# A nanobody against a bacterial DUF2867 domain-containing protein

Target, a DUF2867 domain-containing protein: MEHLSYIDEHAIRIDAPRGRVWEGLQGYVDAFLRSAEHSALGGLLGAHPRAGFAVDGVEPEHRLSLAGQHHFSRYELVFELGETRDGGTQLRAQTYADFPGLRGRLYRALVIGTRGHVLATNHILRSVKRQALGSRQR

Starting nanobody, numbered sequentially along its chain: EVQLVESGGGLVQTGDSLRLSCAASGSIDDVVAEAWFRQAPGKQRELVARVTDEGRTRYADFAKVRFTISRDTAKQTVYLQMSSLRPEDTAVYYCAVFTYGRNYWGQGTQVTVSS

The two are predicted to dock like this:
Amino acid sequence: MEHLSYIDEHAIRIDAPRGRVWEGLQGYVDAFLRSAEHSALGGLLGAHPRAGFAVDGVEPEHRLSLAGQHHFSRYELVFELGETRDGGTQLRAQTYADFPGLRGRLYRALVIGTRGHVLATNHILRSVKRQALGSRQR
Amino acid sequence: EVQLVESGGGLVQTGDSLRLSCAASGSIDDVVAEAWFRQAPGKQRELVARVTDEGRTRYADFAKVRFTISRDTAKQTVYLQMSSLRPEDTAVYYCAVFTYGRNYWGQGTQVTVSS
Repeated sequence: MEHLSYIDEHAIRIDAPRGRVWEGLQGYVDAFLRSAEHSALGGLLGAHPRAGFAVDGVEPEHRLSLAGQHHFSRYELVFELGETRDGGTQLRAQTYADFPGLRGRLYRALVIGTRGHVLATNHILRSVKRQALGSRQR
Repeated sequence: EVQLVESGGGLVQTGDSLRLSCAASGSIDDVVAEAWFRQAPGKQRELVARVTDEGRTRYADFAKVRFTISRDTAKQTVYLQMSSLRPEDTAVYYCAVFTYGRNYWGQGTQVTVSS
């Protein structure tokens, strides 16, 4: 198992029990992976798997790891759930990656240096929050 | 705007110890983690050590025996204690503070370890 470098992390507070946040996270990830199977960008980057990520590890209600690679990077996105003092959930997203060679360094500058990954990660966190809080669909 | 300022770097010899400090120029709210990274010439930036707001730590393999991250919350200062320094530890060391809203990075402090 190769060690990837820790890049950064982001977190969001969600006023919902850990179990509901977990369900929201799983639902979001499932929908994202299905949608991304058809992405032209994944094909252009040479993503493996084609969706860009596959589930790499699961600790129910605690941790979900996604991993993937493409021509320019190997990466892992790790979600961890913790309890807040007021009974809500802290959802933490940790980014691990390496960027081999000159092409990888240029790709890193484009994605990390422009803060694109920050925007994408926060979008995921906000989407999971919406799903966890949006249980009124029942 | 709040800035992070590293200090404590310098030129030392193999086997020496150094303590790096990182202080914020103002108050930073909603901290979720604090970390030290390093970047040697021609290499990509890599984690040295991280501590969460809950006190959980993570160290790079090269650091887990020789380096210690710690925090003084009253002073809003994070430290990196480095022991048994080696020439391969030569790098610019950066501190980072991750929050719910935004992340902060310092300008870096040079550590040079001569053989």

Nothing here is measured in a laboratory: a model predicts the structures, and its interface score decides each outcome.

## CDR3 along target residues 8–10

The first candidate makes the swap N103H in the binder's CDR3 and is expected to enhance affinity. N103 only grazes the target's D8, E9 and H10. The histidine rests against D8 and H10 and hydrogen-bonds to H10 and the backbone of E9. Its ring offers both a packing surface and polar atoms, which probably suits this polar stretch. This candidate becomes the baseline.

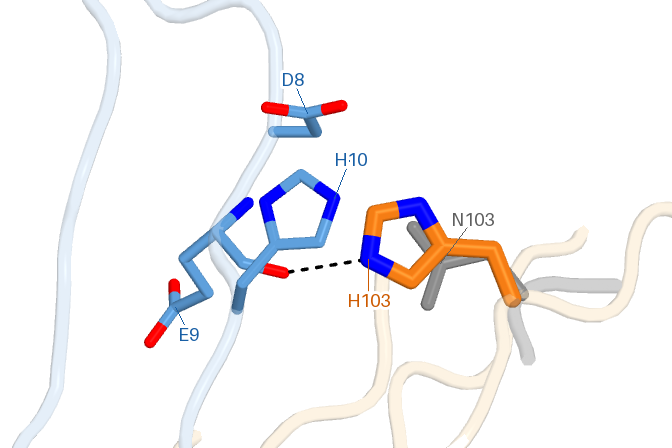
N103H beside target D8, E9 and H10, with the old side chain gray, the new one orange and target residues blue. The close-ups each come from a single predicted structure, whose polar contacts are dashed; the description keeps to bonds found in a majority of the models.

## The binder's loops around target E9 and R92

Combining V32W in CDR1 with R50T in CDR2 is predicted to destabilize the complex severely. In the baseline, V32 sits against target A11 and makes a backbone hydrogen bond to target R92, while R50 forms a salt bridge with target E9 and a hydrogen bond with Q94. The candidate cannot be placed reliably. Tryptophan may be too bulky, threonine may leave E9 without a partner, or both.

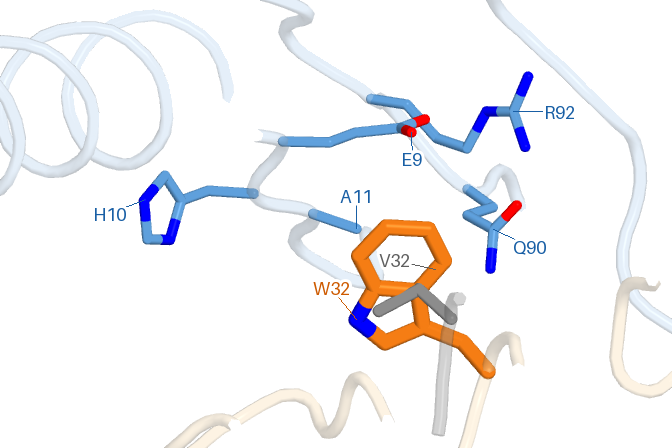
V32W with target E9, H10, A11, Q90 and R92.

The CDR2 swap D53Y is far inferior by the score. D53 hydrogen-bonds to target Q90 and pairs with the positive charge of R92. Tyrosine trades both for a hydrogen bond to target R85. The binder also loses the V32 backbone bond to R92 and the bond from framework Q44 to the backbone of target F99. The new contact seems poor compensation.

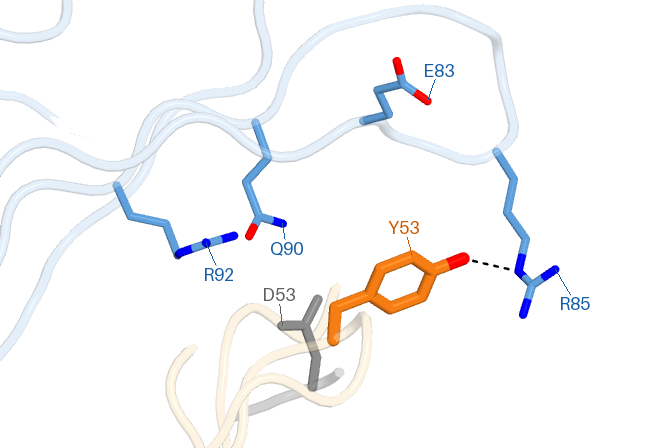
D53Y with target E83, R85, Q90 and R92.

F98N, in CDR3, is expected to reduce affinity sharply. The phenylalanine lies against target Y6 and D8, and with asparagine no dependable arrangement of the complex emerges. A small polar amide probably cannot replace the ring's nonpolar surface.

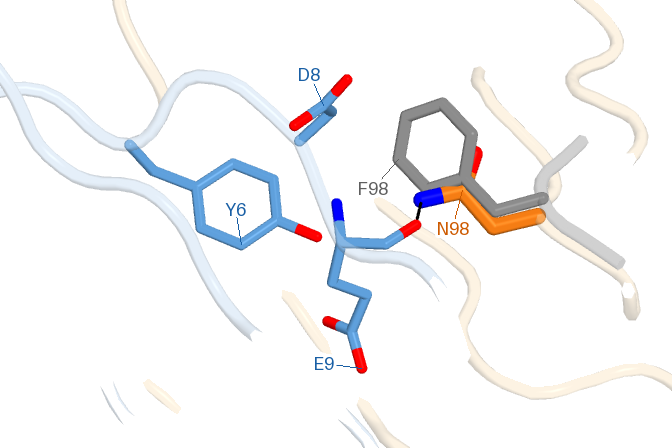
F98N with target Y6, D8 and E9.

Together, R58N in CDR2 and H103K in CDR3 are predicted to destabilize the complex greatly. R58 both leans on and hydrogen-bonds to target Y96, whereas N58 merely brushes target R63 and E80. K103 keeps the bond to the E9 backbone and forms a salt bridge with target D8, but gives up H10. The binder shifts: R50 gains a salt bridge with target E80, while the V32 and Q44 bonds and A33's contact with E9 disappear. New salt bridges do not guarantee a better interface, and either swap could be responsible.

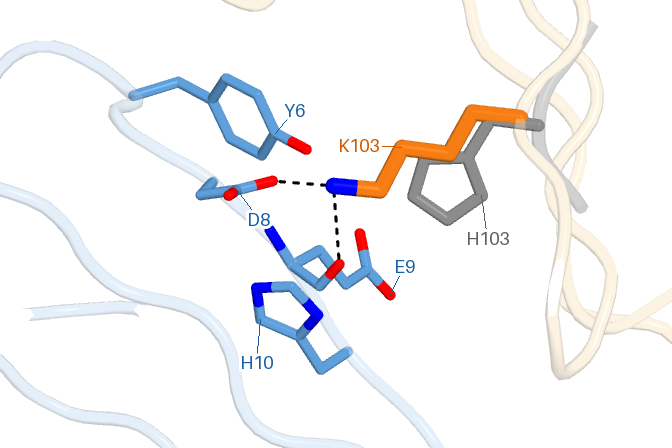
H103K with target Y6, D8, E9 and H10, the old binder overlaid on the new pose.

Pairing D53Y with F98L leaves the score about level, so the baseline stays. Y53 again exchanges target Q90 and R92 for R85, and L98 contacts target E9 instead of Y6 and D8. Binder R50 and R56 gain salt bridges to E80 and E59 respectively, though R56 also approaches the positive target R63. The same V32, A33 and Q44 contacts are lost. Since D53Y alone is so costly, leucine appears to compensate in this combination, perhaps by letting the binder settle differently.

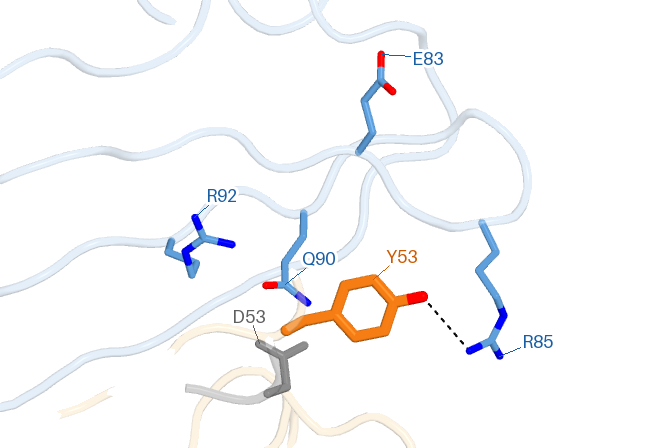
D53Y in the double swap, with target E83, R85, Q90 and R92.

## The strands carrying target A11 and Q90

V32T, in CDR1, is superior by the score. Threonine has nearly the shape of valine and keeps both the contact with target A11 and the backbone bond to R92. Binder R50 now also presses against target E9, while the A33 contact with E9, the F98 contact with D8 and the Q44 bond to F99 drop out. These contacts do not clearly explain the gain, though a hydroxyl may suit the polar surroundings. V32T joins N103H in the baseline.

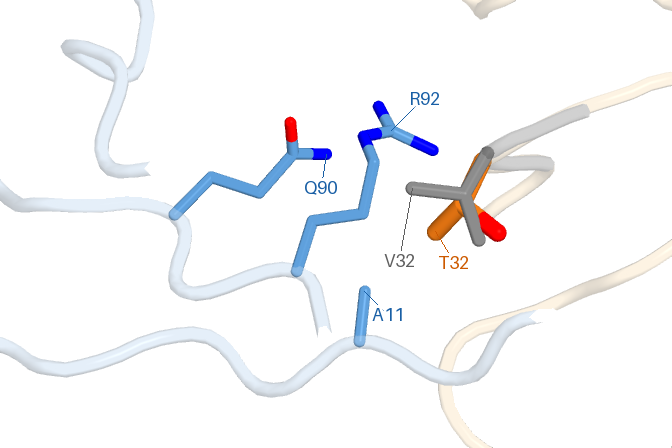
V32T with target A11, Q90 and R92.

On this baseline, D53Y is expected to reduce affinity greatly. The bonds to target Q90 and R92 go, and the tyrosine hardly reaches R85. Binder T32 gains contact with Q90, but R56 loses its salt bridge to target E80, and framework R45 loses a backbone bond to target R108. The ring apparently finds no surface to repay these losses.

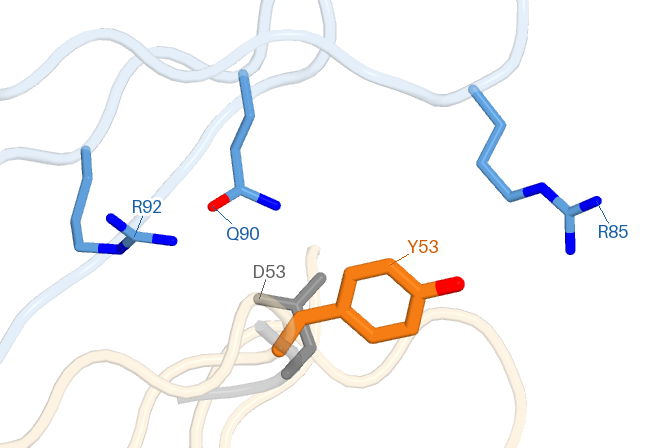
D53Y with target R85, Q90 and R92.

Repeating F98N with T32 present gives a candidate far inferior by the score. F98 now rests on target E9, yet its replacement again leaves the binder's position uncertain. Set beside the leucine candidate, this suggests that position 98 needs nonpolar bulk, though not necessarily a ring.

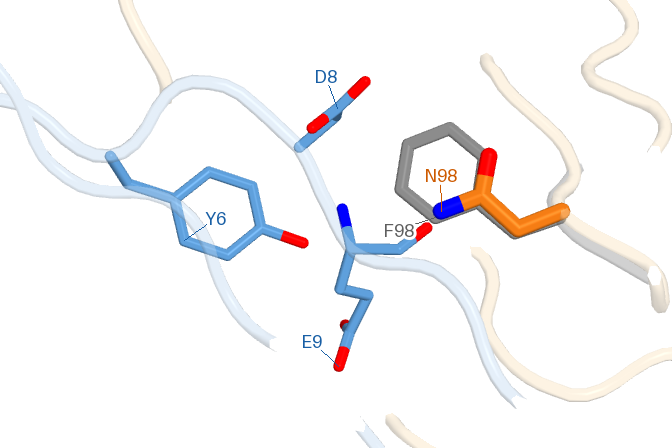
F98N overlaid on the earlier pose, with target Y6, D8 and E9.

A33P in CDR1 and Y100I in CDR3 are jointly predicted to destabilize the complex strongly. A33 only skims target E9 and R92, but Y100 spreads across target A11, I12, R13 and Q90 and hydrogen-bonds to Q90. The model finds no convincing placement for the candidate. Isoleucine lacks tyrosine's reach and hydroxyl, and proline may distort CDR1, but the effects cannot be separated.

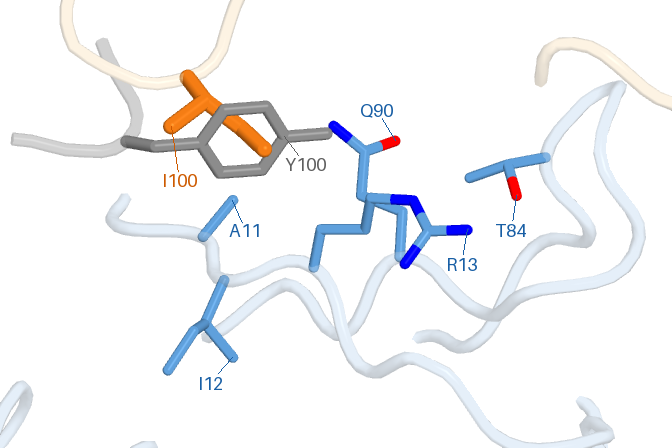
Y100I with target A11, I12, R13, T84 and Q90.

The single swap T32E is expected to reduce affinity steeply. Threonine fits against target A11 while its backbone bonds to R92, whereas glutamate yields no trustworthy complex. Although R92 is positive, the site probably lacks room for a longer, charged side chain that prefers to remain hydrated.

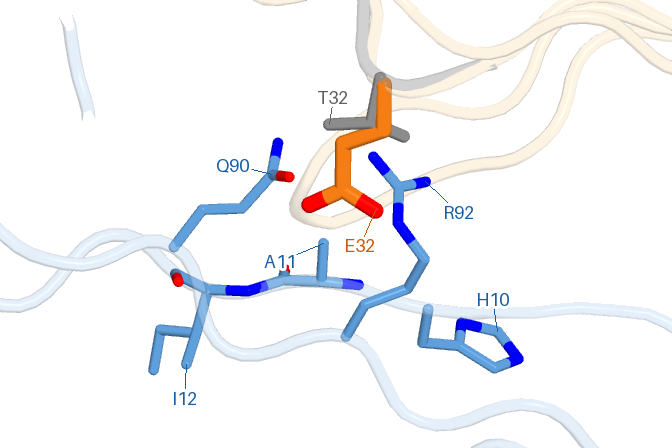
T32E overlaid on the earlier pose, with target H10, A11, I12, Q90 and R92.

With E54Y in CDR2 and Y100L in CDR3, the next candidate is inferior by a wide margin in the score. The swaps remove E54's salt bridge to target R92 and the ring that spans target A11 to R13 and Q90, and the binding geometry becomes unreliable. Both candidates lacking Y100 fare badly, which suggests it matters, but each carries a second swap.

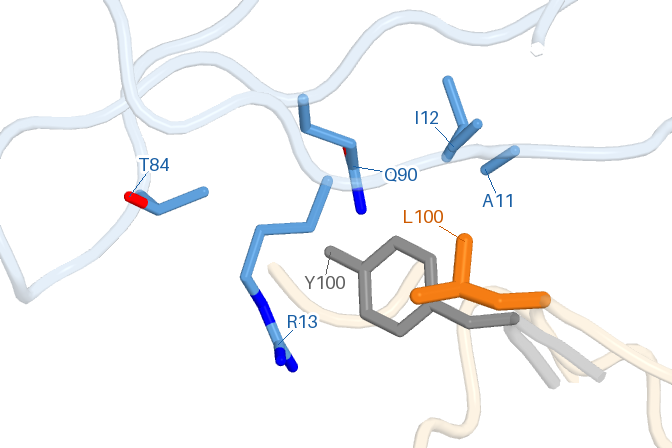
Y100L overlaid on the earlier pose, with target A11, I12, R13, T84 and Q90.

## CDR2 across target residues 80–96

The CDR2 swaps D53S and R56K are predicted to destabilize the complex. Serine hydrogen-bonds to target R92 but loses aspartate's charge pairing and its bond to Q90. Lysine keeps the salt bridge to target E80 and avoids arginine's close approach to R92. Binder Q44 and F98 regain their contacts with F99 and D8, while R50 loses its packing against E9. The lost salt bridge at position 53 is a plausible cause, though neither swap is tested alone.

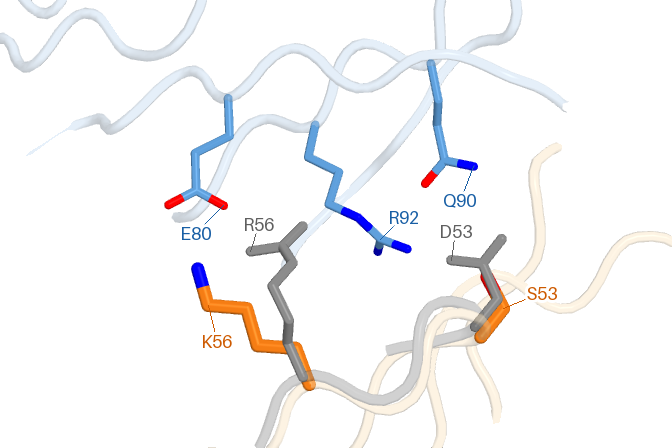
D53S and R56K with target E80, Q90 and R92.

Combining D53Y with R58M, also in CDR2, is expected to enhance affinity. Y53 gives up aspartate's bonds but now lies against target T84 and Q90. M58 stays on target Y96, losing arginine's hydrogen bond but also its proximity to the like-charged target R63. Binder V31 gains a backbone bond to Q90, and T32 trades its backbone bond to R92 for packing against Q90 and R92. Framework Q44 lets go of target R108.

D53Y alone does poorly on this same baseline, so R58M makes the difference when tyrosine is present. Relieving repulsion may let the loop seat the ring, although R58M by itself is untested. Both swaps enter the baseline.

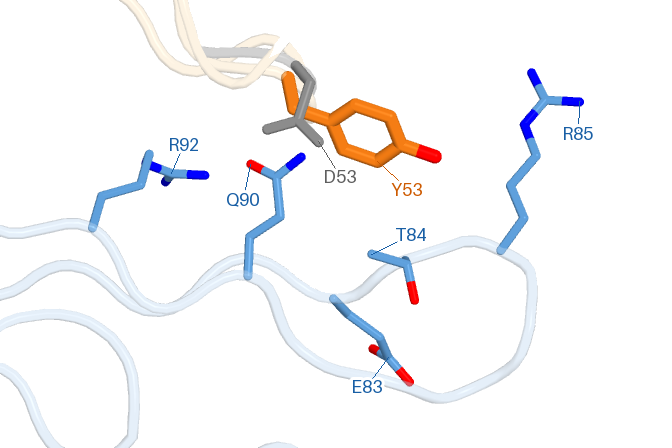
D53Y with target E83, T84, R85, Q90 and R92, the old binder overlaid on the new pose.

R50S, in CDR2, is predicted to destabilize the complex drastically. Despite lying near target R92, R50 forms salt bridges to target E9 and E80, and both contacts and hydrogen-bonds to Q94. With serine, no credible complex is modelled. A short, neutral side chain presumably cannot link those acids, and the baseline keeps arginine.

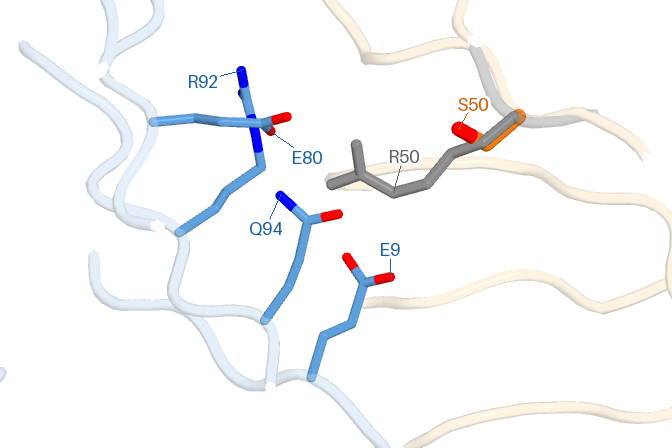
R50S overlaid on the earlier pose, with target E9, E80, R92 and Q94.

## The whole interface

The best design carries V32T, D53Y, R58M and N103H. It is far superior to the start by the score, and its interface is predicted with confidence.

Final sequence: EVQLVESGGGLVQTGDSLRLSCAASGSIDDVTAEAWFRQAPGKQRELVARVTYEGRTMYADFAKVRFTISRDTAKQTVYLQMSSLRPEDTAVYYCAVFTYGRHYWGQGTQVTVSS

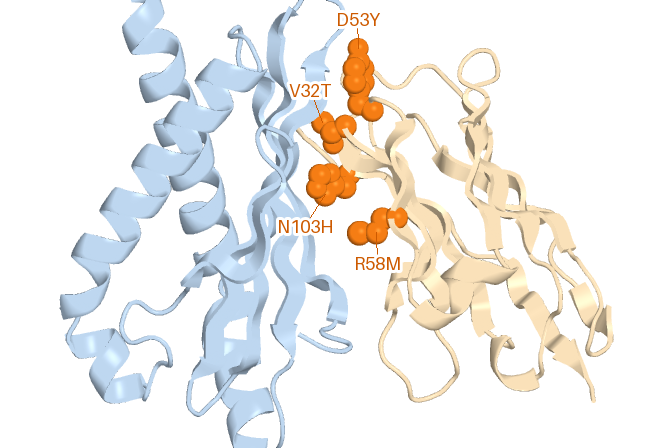
The final complex, with the target pale blue, the binder pale orange and side chains that differ from the start as orange spheres.

The predictions favor arginine at binder position 50, between target E9 and E80, and a sizeable nonpolar side chain at 98. They favor compact threonine at 32, against target A11, and histidine at 103, bonding to the E9 backbone. Binder Y100 and E54 look worth keeping for their broad packing and salt bridge, though the evidence comes from paired swaps. Position 53 depends on context: aspartate suits target R92, while tyrosine comes out ahead only alongside methionine at 58.

The predictions argue against short polar side chains at 50 or 98, glutamate and possibly tryptophan at 32, and D53Y on its own.